The target was a VRR-NUC domain-containing protein from a prokaryotic double-stranded DNA virus, and the sequence used may represent a single domain of it.

Target sequence: MKNNEYQLQKNVIKYIKLKYPSLLYCASAGGMRTSMTQAKKMKATGYKKGFPDLFIYEPKGKYHGLALELKIKKGRPTKSQLDWRNELNKRNYVSEITYGFDQTIEILERYLSGKICELNKEKCKKKSKN

The starting design was a 79-residue minibinder with three helices.

Starting sequence: QRTFERAFKSMVESPGGDEIIKTQIHQLRYDIFVAKMQLKDPDSDREELKEDLRNLKRNLKYLKIFLKLIQKERKKEKQ

A model of the two together, with the target as the first chain:
Amino acid sequence: MKNNEYQLQKNVIKYIKLKYPSLLYCASAGGMRTSMTQAKKMKATGYKKGFPDLFIYEPKGKYHGLALELKIKKGRPTKSQLDWRNELNKRNYVSEITYGFDQTIEILERYLSGKICELNKEKCKKKSKN
Amino acid sequence: QRTFERAFKSMVESPGGDEIIKTQIHQLRYDIFVAKMQLKDPDSDREELKEDLRNLKRNLKYLKIFLKLIQKERKKEKQ
């Protein structure tokens, strides 16, 4: 049974394939269910929870790539997802948690166009004073 | 070609870039396992799952190659 995050990921991948057919990316199967027994076995083999759903291996400036955790609008990130985001940003990846298709595409386009703001700064598109 | 070369050069220069690729490979192995289990469910969308599985396996293959190349290049830099 598919869920809303699975469908969100499929739509994002469809967009990438259509607009950027040569882009090197890797995406997880997002939203798939697993048994507790199999999850424990996979964890013992080096599985790391919270790793981003979508990874774009296109460097831009100092950034080595883009890593996105895709959430539906009502979704909340886990601590492990936040930890991975912070770690990847420290390693000069752009890493974001995005909510919904439009926000995801906005970030993707800003990154691929090279118009990404500094992640350690909150002001990247703020207009100057009136 | 040029996309792969840019990614390779960047990841070789990234501290811990090989560890990130290793983590991705592990995630893909997990996803492949889950997709295979879901194919056994008669209520599943079999054609969509088969396409997902093909994409996952393709990604796993090139990430393994990418990892070997990064590790080989880093050994040369240490020598």

The site on the target comprised strand residues such as Cys26 and Phe55, loops bearing Tyr47, Phe51, Tyr57, His64 and Tyr93, and helices contributing Lys10, Lys17 and Arg91. All structures and binding effects described here were computed, and only experiments could confirm them. Each variant carried mutations in the binder and was compared with the current lead, initially the starting design.

Introducing Asn59Val into the third helix decreased the predicted affinity. Both side chains lay against target Cys26, so the contacts offered little explanation, although a branched, nonpolar residue may have been a poor match for the neighboring strand backbone.

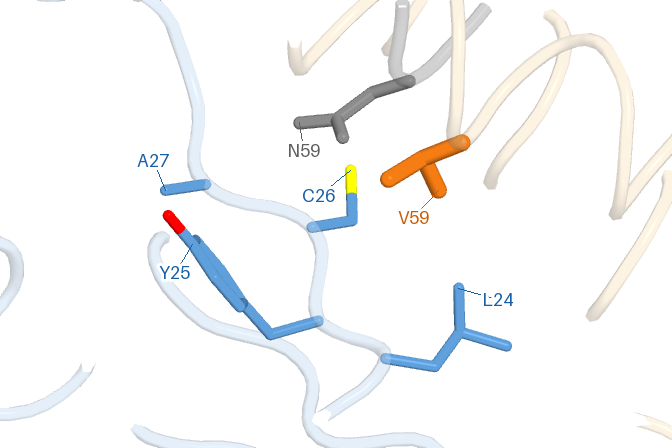
Asn59Val near target Tyr25 and Cys26, with the old side chain in gray, the new one in orange and target residues in blue. Here and below, any dashes link polar atoms that lie close in one sampled model; the discussion ignores those that don't recur across predictions.

Ser10Met, in the first helix, was predicted to reduce affinity. Serine had rested against target Pro59 and hydrogen-bonded to target His64, including through the backbone. Methionine reached target Lys62 and His64 but lost these bonds, suggesting that extra nonpolar surface could not replace a close polar fit.

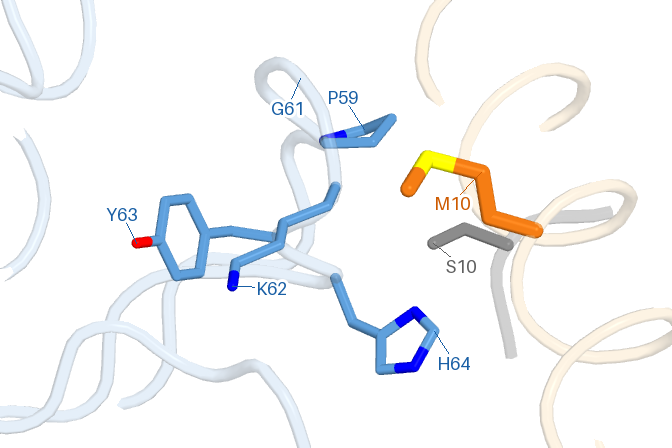
Ser10Met beside target Pro59, Lys62 and His64.

Gln24Thr, in the second helix, hurt binding in the model. Threonine retained the contact with target Cys26 and the hydrogen bond to target Tyr57, but no longer met target Phe51 or Phe55. It was probably too short to fill this aromatic pocket.

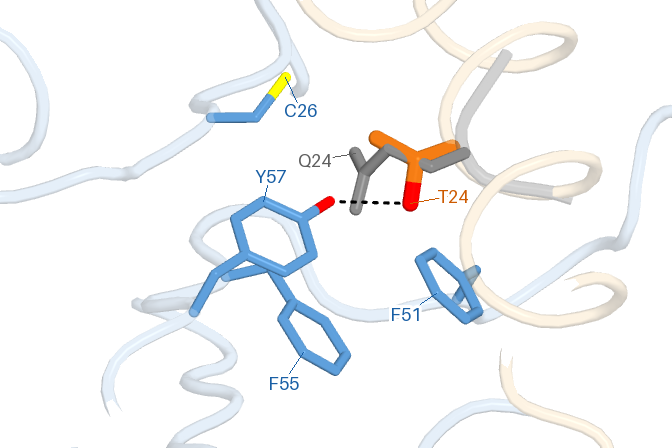
Gln24Thr among target Cys26, Phe51, Phe55 and Tyr57.

Met11Glu + Gly17Thr + Gln27Leu + Ala35Phe was computed to be an affinity-reducing combination. Glu11 gave up methionine's contact with target Tyr93, and Leu27 lacked glutamine's hydrogen bond to the backbone of target Lys48. Thr17 remained peripheral, while Phe35 gained packing against target Tyr6, Ala29 and Met32. The losses may have outweighed that gain, but no single mutation could be held responsible.

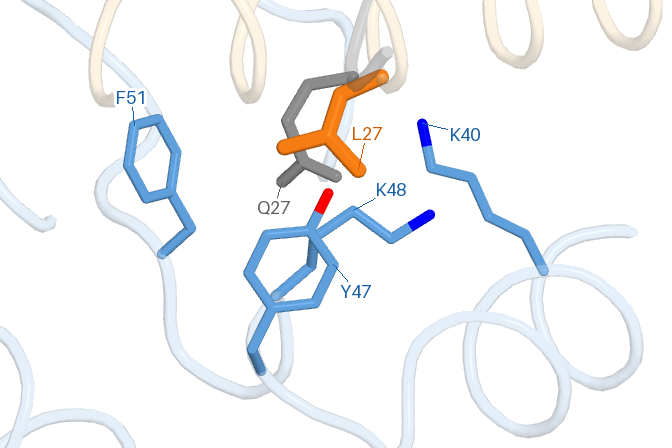
Gln27Leu with target Tyr47, Lys48 and Phe51.

With Glu48His, in the third helix, the predicted affinity stayed about where it was. Glutamate had formed a salt bridge with target Lys2 and lain against target Tyr6 and Lys10, whereas histidine only grazed Tyr6. Those interactions apparently contributed little, and the mutation was not retained.

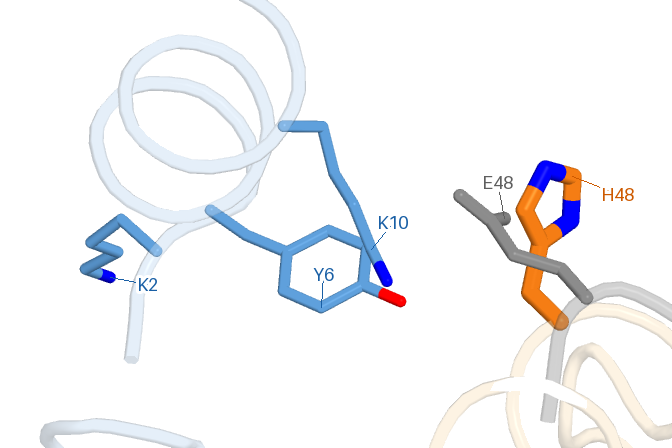
Glu48His near target Lys2, Tyr6 and Lys10.

Introducing Ser14Phe into the loop after the first helix lowered the modelled affinity. The ring extended serine's contact with target His64 to target Arg91 and Tyr93, but binder His26 lost its hydrogen bond to the backbone of target Thr45. Accommodating the larger residue may have shifted the binder unfavorably.

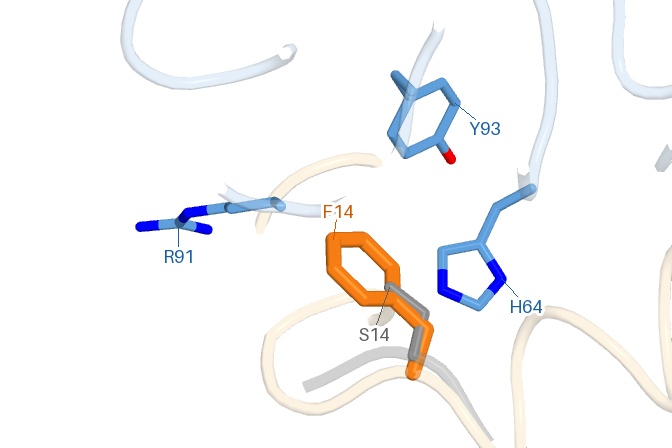
Ser14Phe with target His64, Arg91 and Tyr93.

Ser10Gly was predicted to weaken binding. The backbone hydrogen bond to target His64 survived, but the side-chain bond and the contact with target Pro59 did not. Together with the methionine result, this suggested that the position needed a small side chain able to hydrogen-bond.

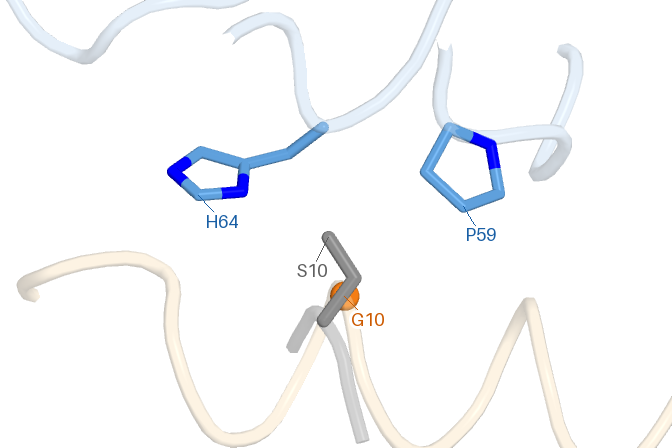
Ser10Gly beside target Pro59 and His64.

Met11Leu, in the first helix, neither clearly helped nor hurt computed binding. Leucine contacted target Tyr57 where methionine had contacted target Tyr93, plausibly an even exchange of one aromatic partner for another. The starting design remained the current lead.

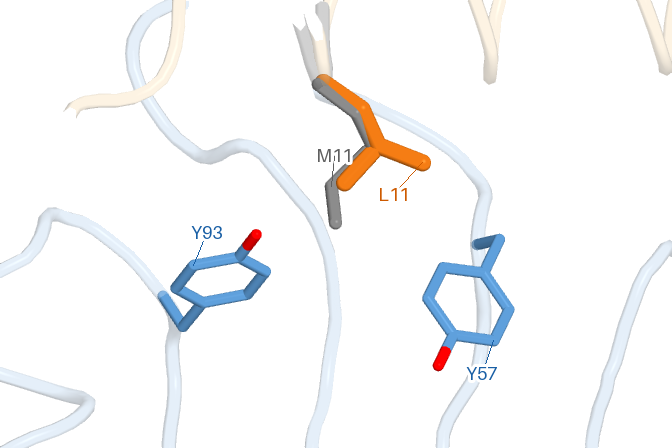
Met11Leu with target Tyr57 and Tyr93.

Leu28Trp, in the second helix, was an affinity-reducing change in the prediction. Tryptophan kept leucine's contact with target Cys26 and added a hydrogen bond to the backbone of target Ala27. The contacts did not explain the decline, though the indole may have been too bulky against the strand.

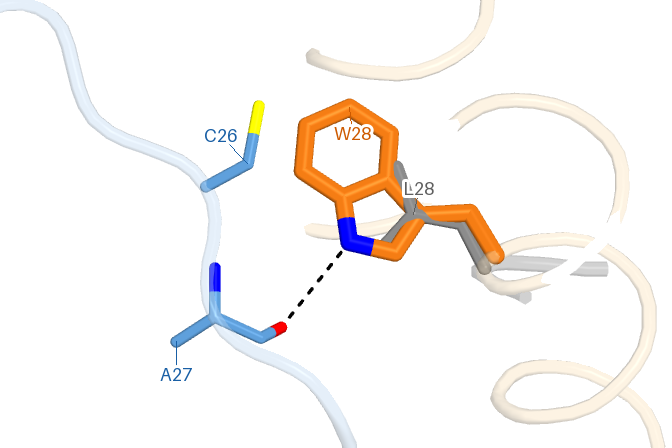
Leu28Trp beside target Cys26 and Ala27.

With Thr3Ala + Ile21Lys + Tyr30Thr + Phe33Tyr, the predicted affinity fell sharply, and the complex could not be modelled reliably. The original residues had contacted target Leu24 (from Thr3), Tyr57 (from Ile21), Thr34, Met42 and Tyr47 (from Tyr30) and Gln38 (from Phe33). Burying a lysine or removing the ring at position 30 could each have been costly, but the effects were not separated.

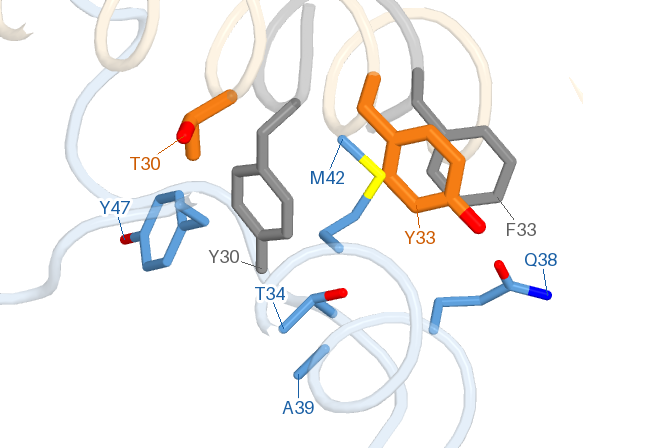
Tyr30Thr and Phe33Tyr laid onto the earlier design's pose, near target Thr34, Gln38, Met42 and Tyr47.

Introducing Arg6Ile into the first helix decreased the expected affinity. Isoleucine still touched target Pro59 but could not reproduce arginine's salt bridge with target Glu58. This charge pair probably helped to hold the helix in place.

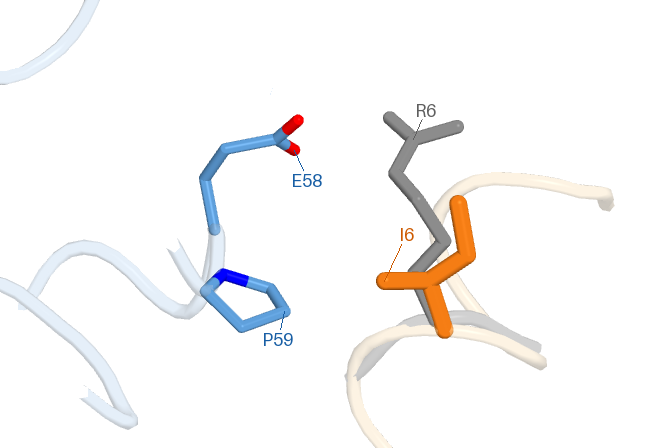
Arg6Ile with target Glu58 and Pro59.

Ala7His was predicted to reduce affinity severely and yielded no dependable binding geometry. Alanine had sat against target Tyr57, and an imidazole ring probably could not fit where the first helix approached the target so closely.

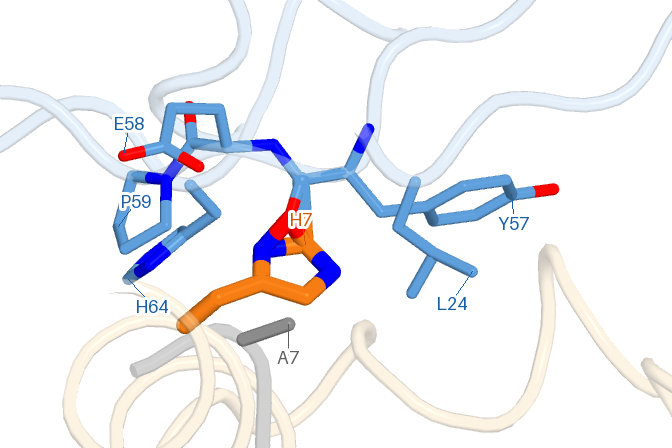
Ala7His near target Leu24, Tyr57, Pro59 and His64.

Phe33Trp, in the second helix, helped binding in the model. Tryptophan preserved phenylalanine's contact with target Gln38 and also reached target Lys41, while binder Glu48 gained a hydrogen bond to target Tyr6. The broader ring likely covered more of the aliphatic portions of the glutamine and lysine. This variant became the current lead.

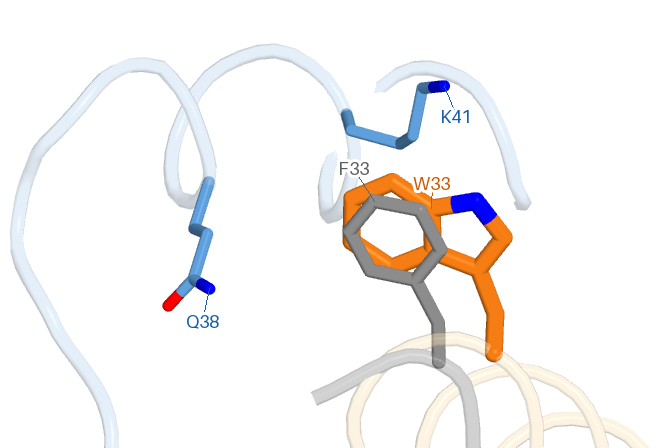
Phe33Trp with target Gln38 and Lys41.

Met11Leu, tested in this new background, was again predicted to be roughly affinity-neutral. Methionine here contacted both target Tyr57 and Tyr93, which leucine only brushed, and binder Ser14 lost a hydrogen bond to target Tyr93. Close packing at position 11 therefore seemed dispensable, and methionine was kept.

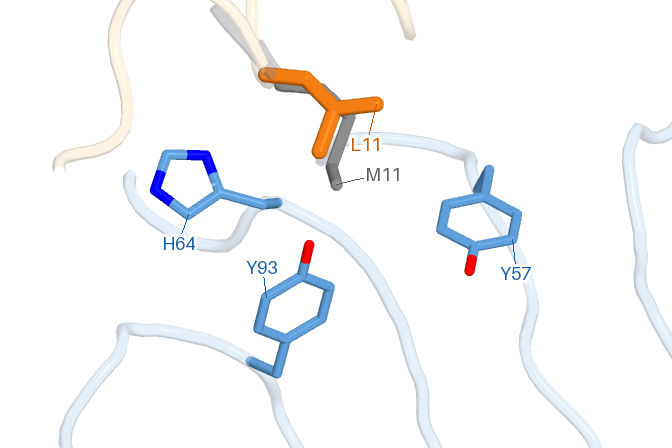
Met11Leu among target Tyr57, His64 and Tyr93.

With Ile20Val, in the second helix, the computed affinity fell. Both residues contacted target Phe55, Leu88 and Tyr93, so no lost partner accounted for the result. Being one carbon smaller, valine may have filled this hydrophobic pocket less completely in this background.

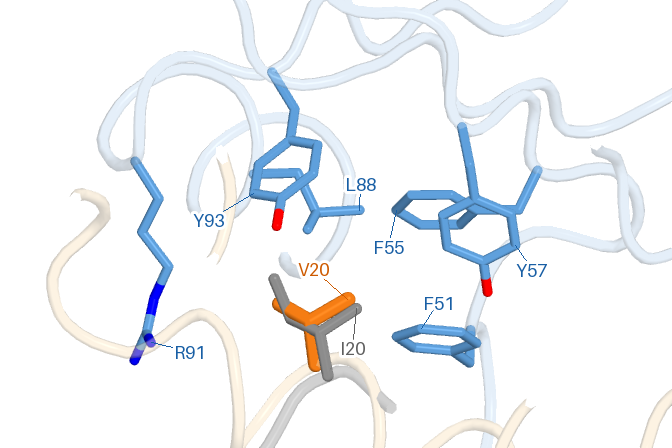
Ile20Val among target Phe51, Phe55, Leu88 and Tyr93.

Introducing Gly16Ile into the loop before the second helix increased the predicted affinity. Glycine had scarcely reached target Arg91, whereas isoleucine lay against both target Arg91 and Tyr93, and binder Glu19 gained a salt bridge with target Lys48. Covering the tyrosine ring and the arginine's aliphatic stem apparently outweighed losses elsewhere, including the hydrogen bond from binder Gln27 to the backbone of target Lys48. The current lead now carried Gly16Ile + Phe33Trp.

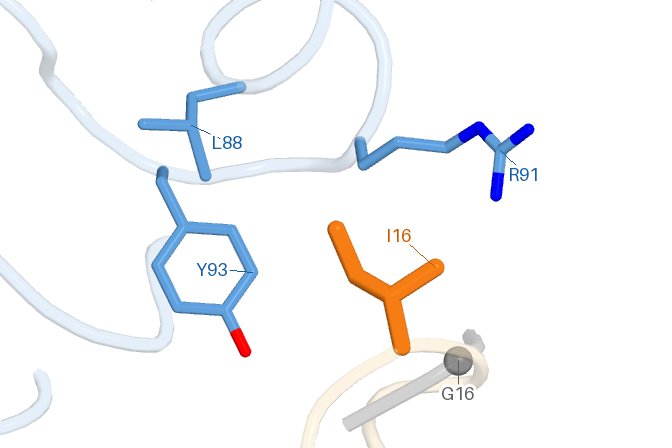
Gly16Ile with target Leu88, Arg91 and Tyr93.

Glu13Asn, at the end of the first helix, was predicted to leave affinity essentially intact. Neither residue made more than glancing contact with target His64, consistent with a peripheral position where charge mattered little. The mutation was not carried forward.

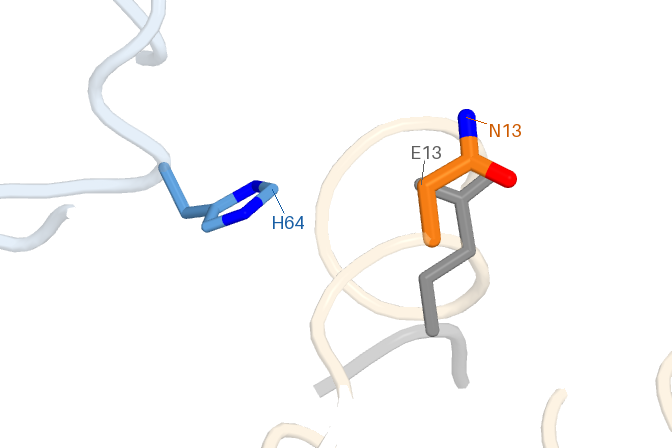
Glu13Asn near target His64.

Gln24Glu greatly impaired modelled binding. Glutamate kept the hydrogen bond to target Tyr57 and the contacts with target Cys26 and Phe51, though not with target Phe55. Because the two side chains are nearly identical in shape, the likeliest cause was an unpaired negative charge in a largely nonpolar pocket. With the threonine result, this indicated a need for both length and neutrality.

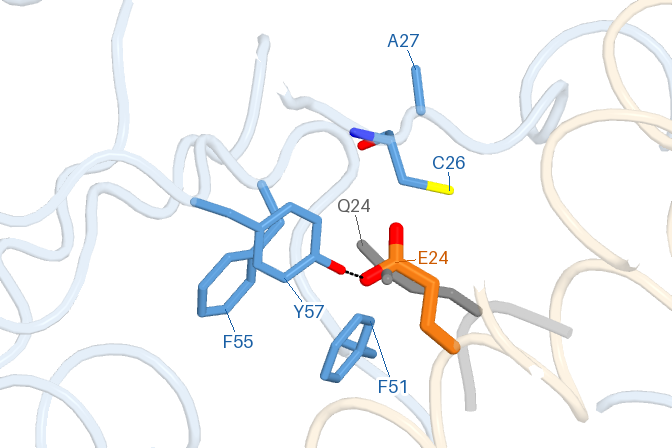
Gln24Glu among target Cys26, Phe51, Phe55 and Tyr57.

Ile20Val + Gln27Asn + Asn55Glu + Asn59Ser was computed to be an affinity-enhancing combination and became the current lead. Asn27 restored the hydrogen bond to the backbone of target Lys48. Where Asn55 had been barely engaged, Glu55 formed a salt bridge with target Lys17 and a hydrogen bond to target Tyr25. Ser59 bonded to the backbone of target Tyr25, which neither asparagine nor valine had done. Val20 kept contact with target Phe51 and Phe55 but lost target Leu88 and Tyr93. Since Ile20Val alone had been unfavorable in an earlier background, the new polar interactions were the more plausible source of the gain, although none was tested separately.

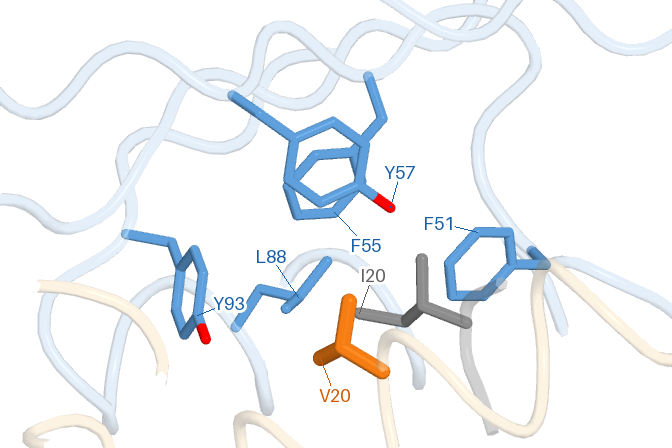
Ile20Val with target Phe51, Phe55, Tyr57, Leu88 and Tyr93.

The best design overall thus carried Gly16Ile + Ile20Val + Gln27Asn + Phe33Trp + Asn55Glu + Asn59Ser. It was predicted to bind far better than the starting design, with a confidently modelled interface in which Trp33 had settled against target Ala39 and Met42.

Final sequence: QRTFERAFKSMVESPIGDEVIKTQIHNLRYDIWVAKMQLKDPDSDREELKEDLRELKRSLKYLKIFLKLIQKERKKEKQ

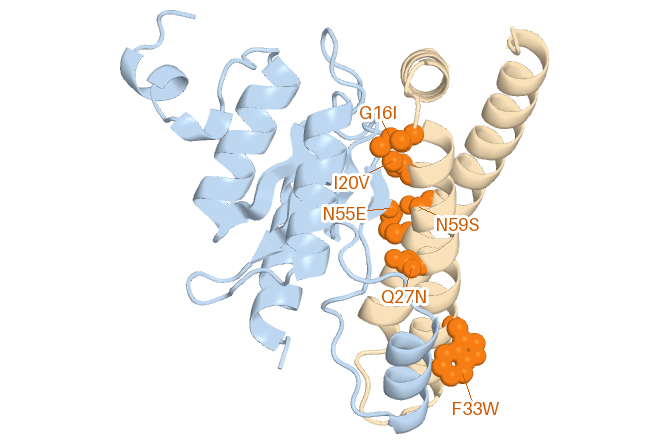
The final complex, with the target in pale blue, the binder in pale orange and side chains that differ from the start as orange spheres.

Taken together, the predictions favored a close-fitting first helix, with binder Arg6 paired to target Glu58, a small residue at position 7 against target Tyr57, and Ser10 bonded to target His64. They favored a long, neutral glutamine at binder position 24 in the central aromatic pocket, with aliphatic residues at positions 20 and 28; isoleucine outperformed valine at 20 when compared alone. Added nonpolar surface was rewarded at binder position 16, over target Arg91 and Tyr93, and at position 33, as tryptophan. Binder Asn27, Glu55 and Ser59 were supported only as a group, offering polar partners to the target's backbone and its Lys17, while binder positions 11, 13 and 48 tolerated the single substitutions tried. The predictions disfavored bulky residues at binder positions 7, 10, 14 and 28, removal of the Ser10 hydroxyl or the Arg6 charge, valine at 59, and a shortened or negatively charged side chain at 24.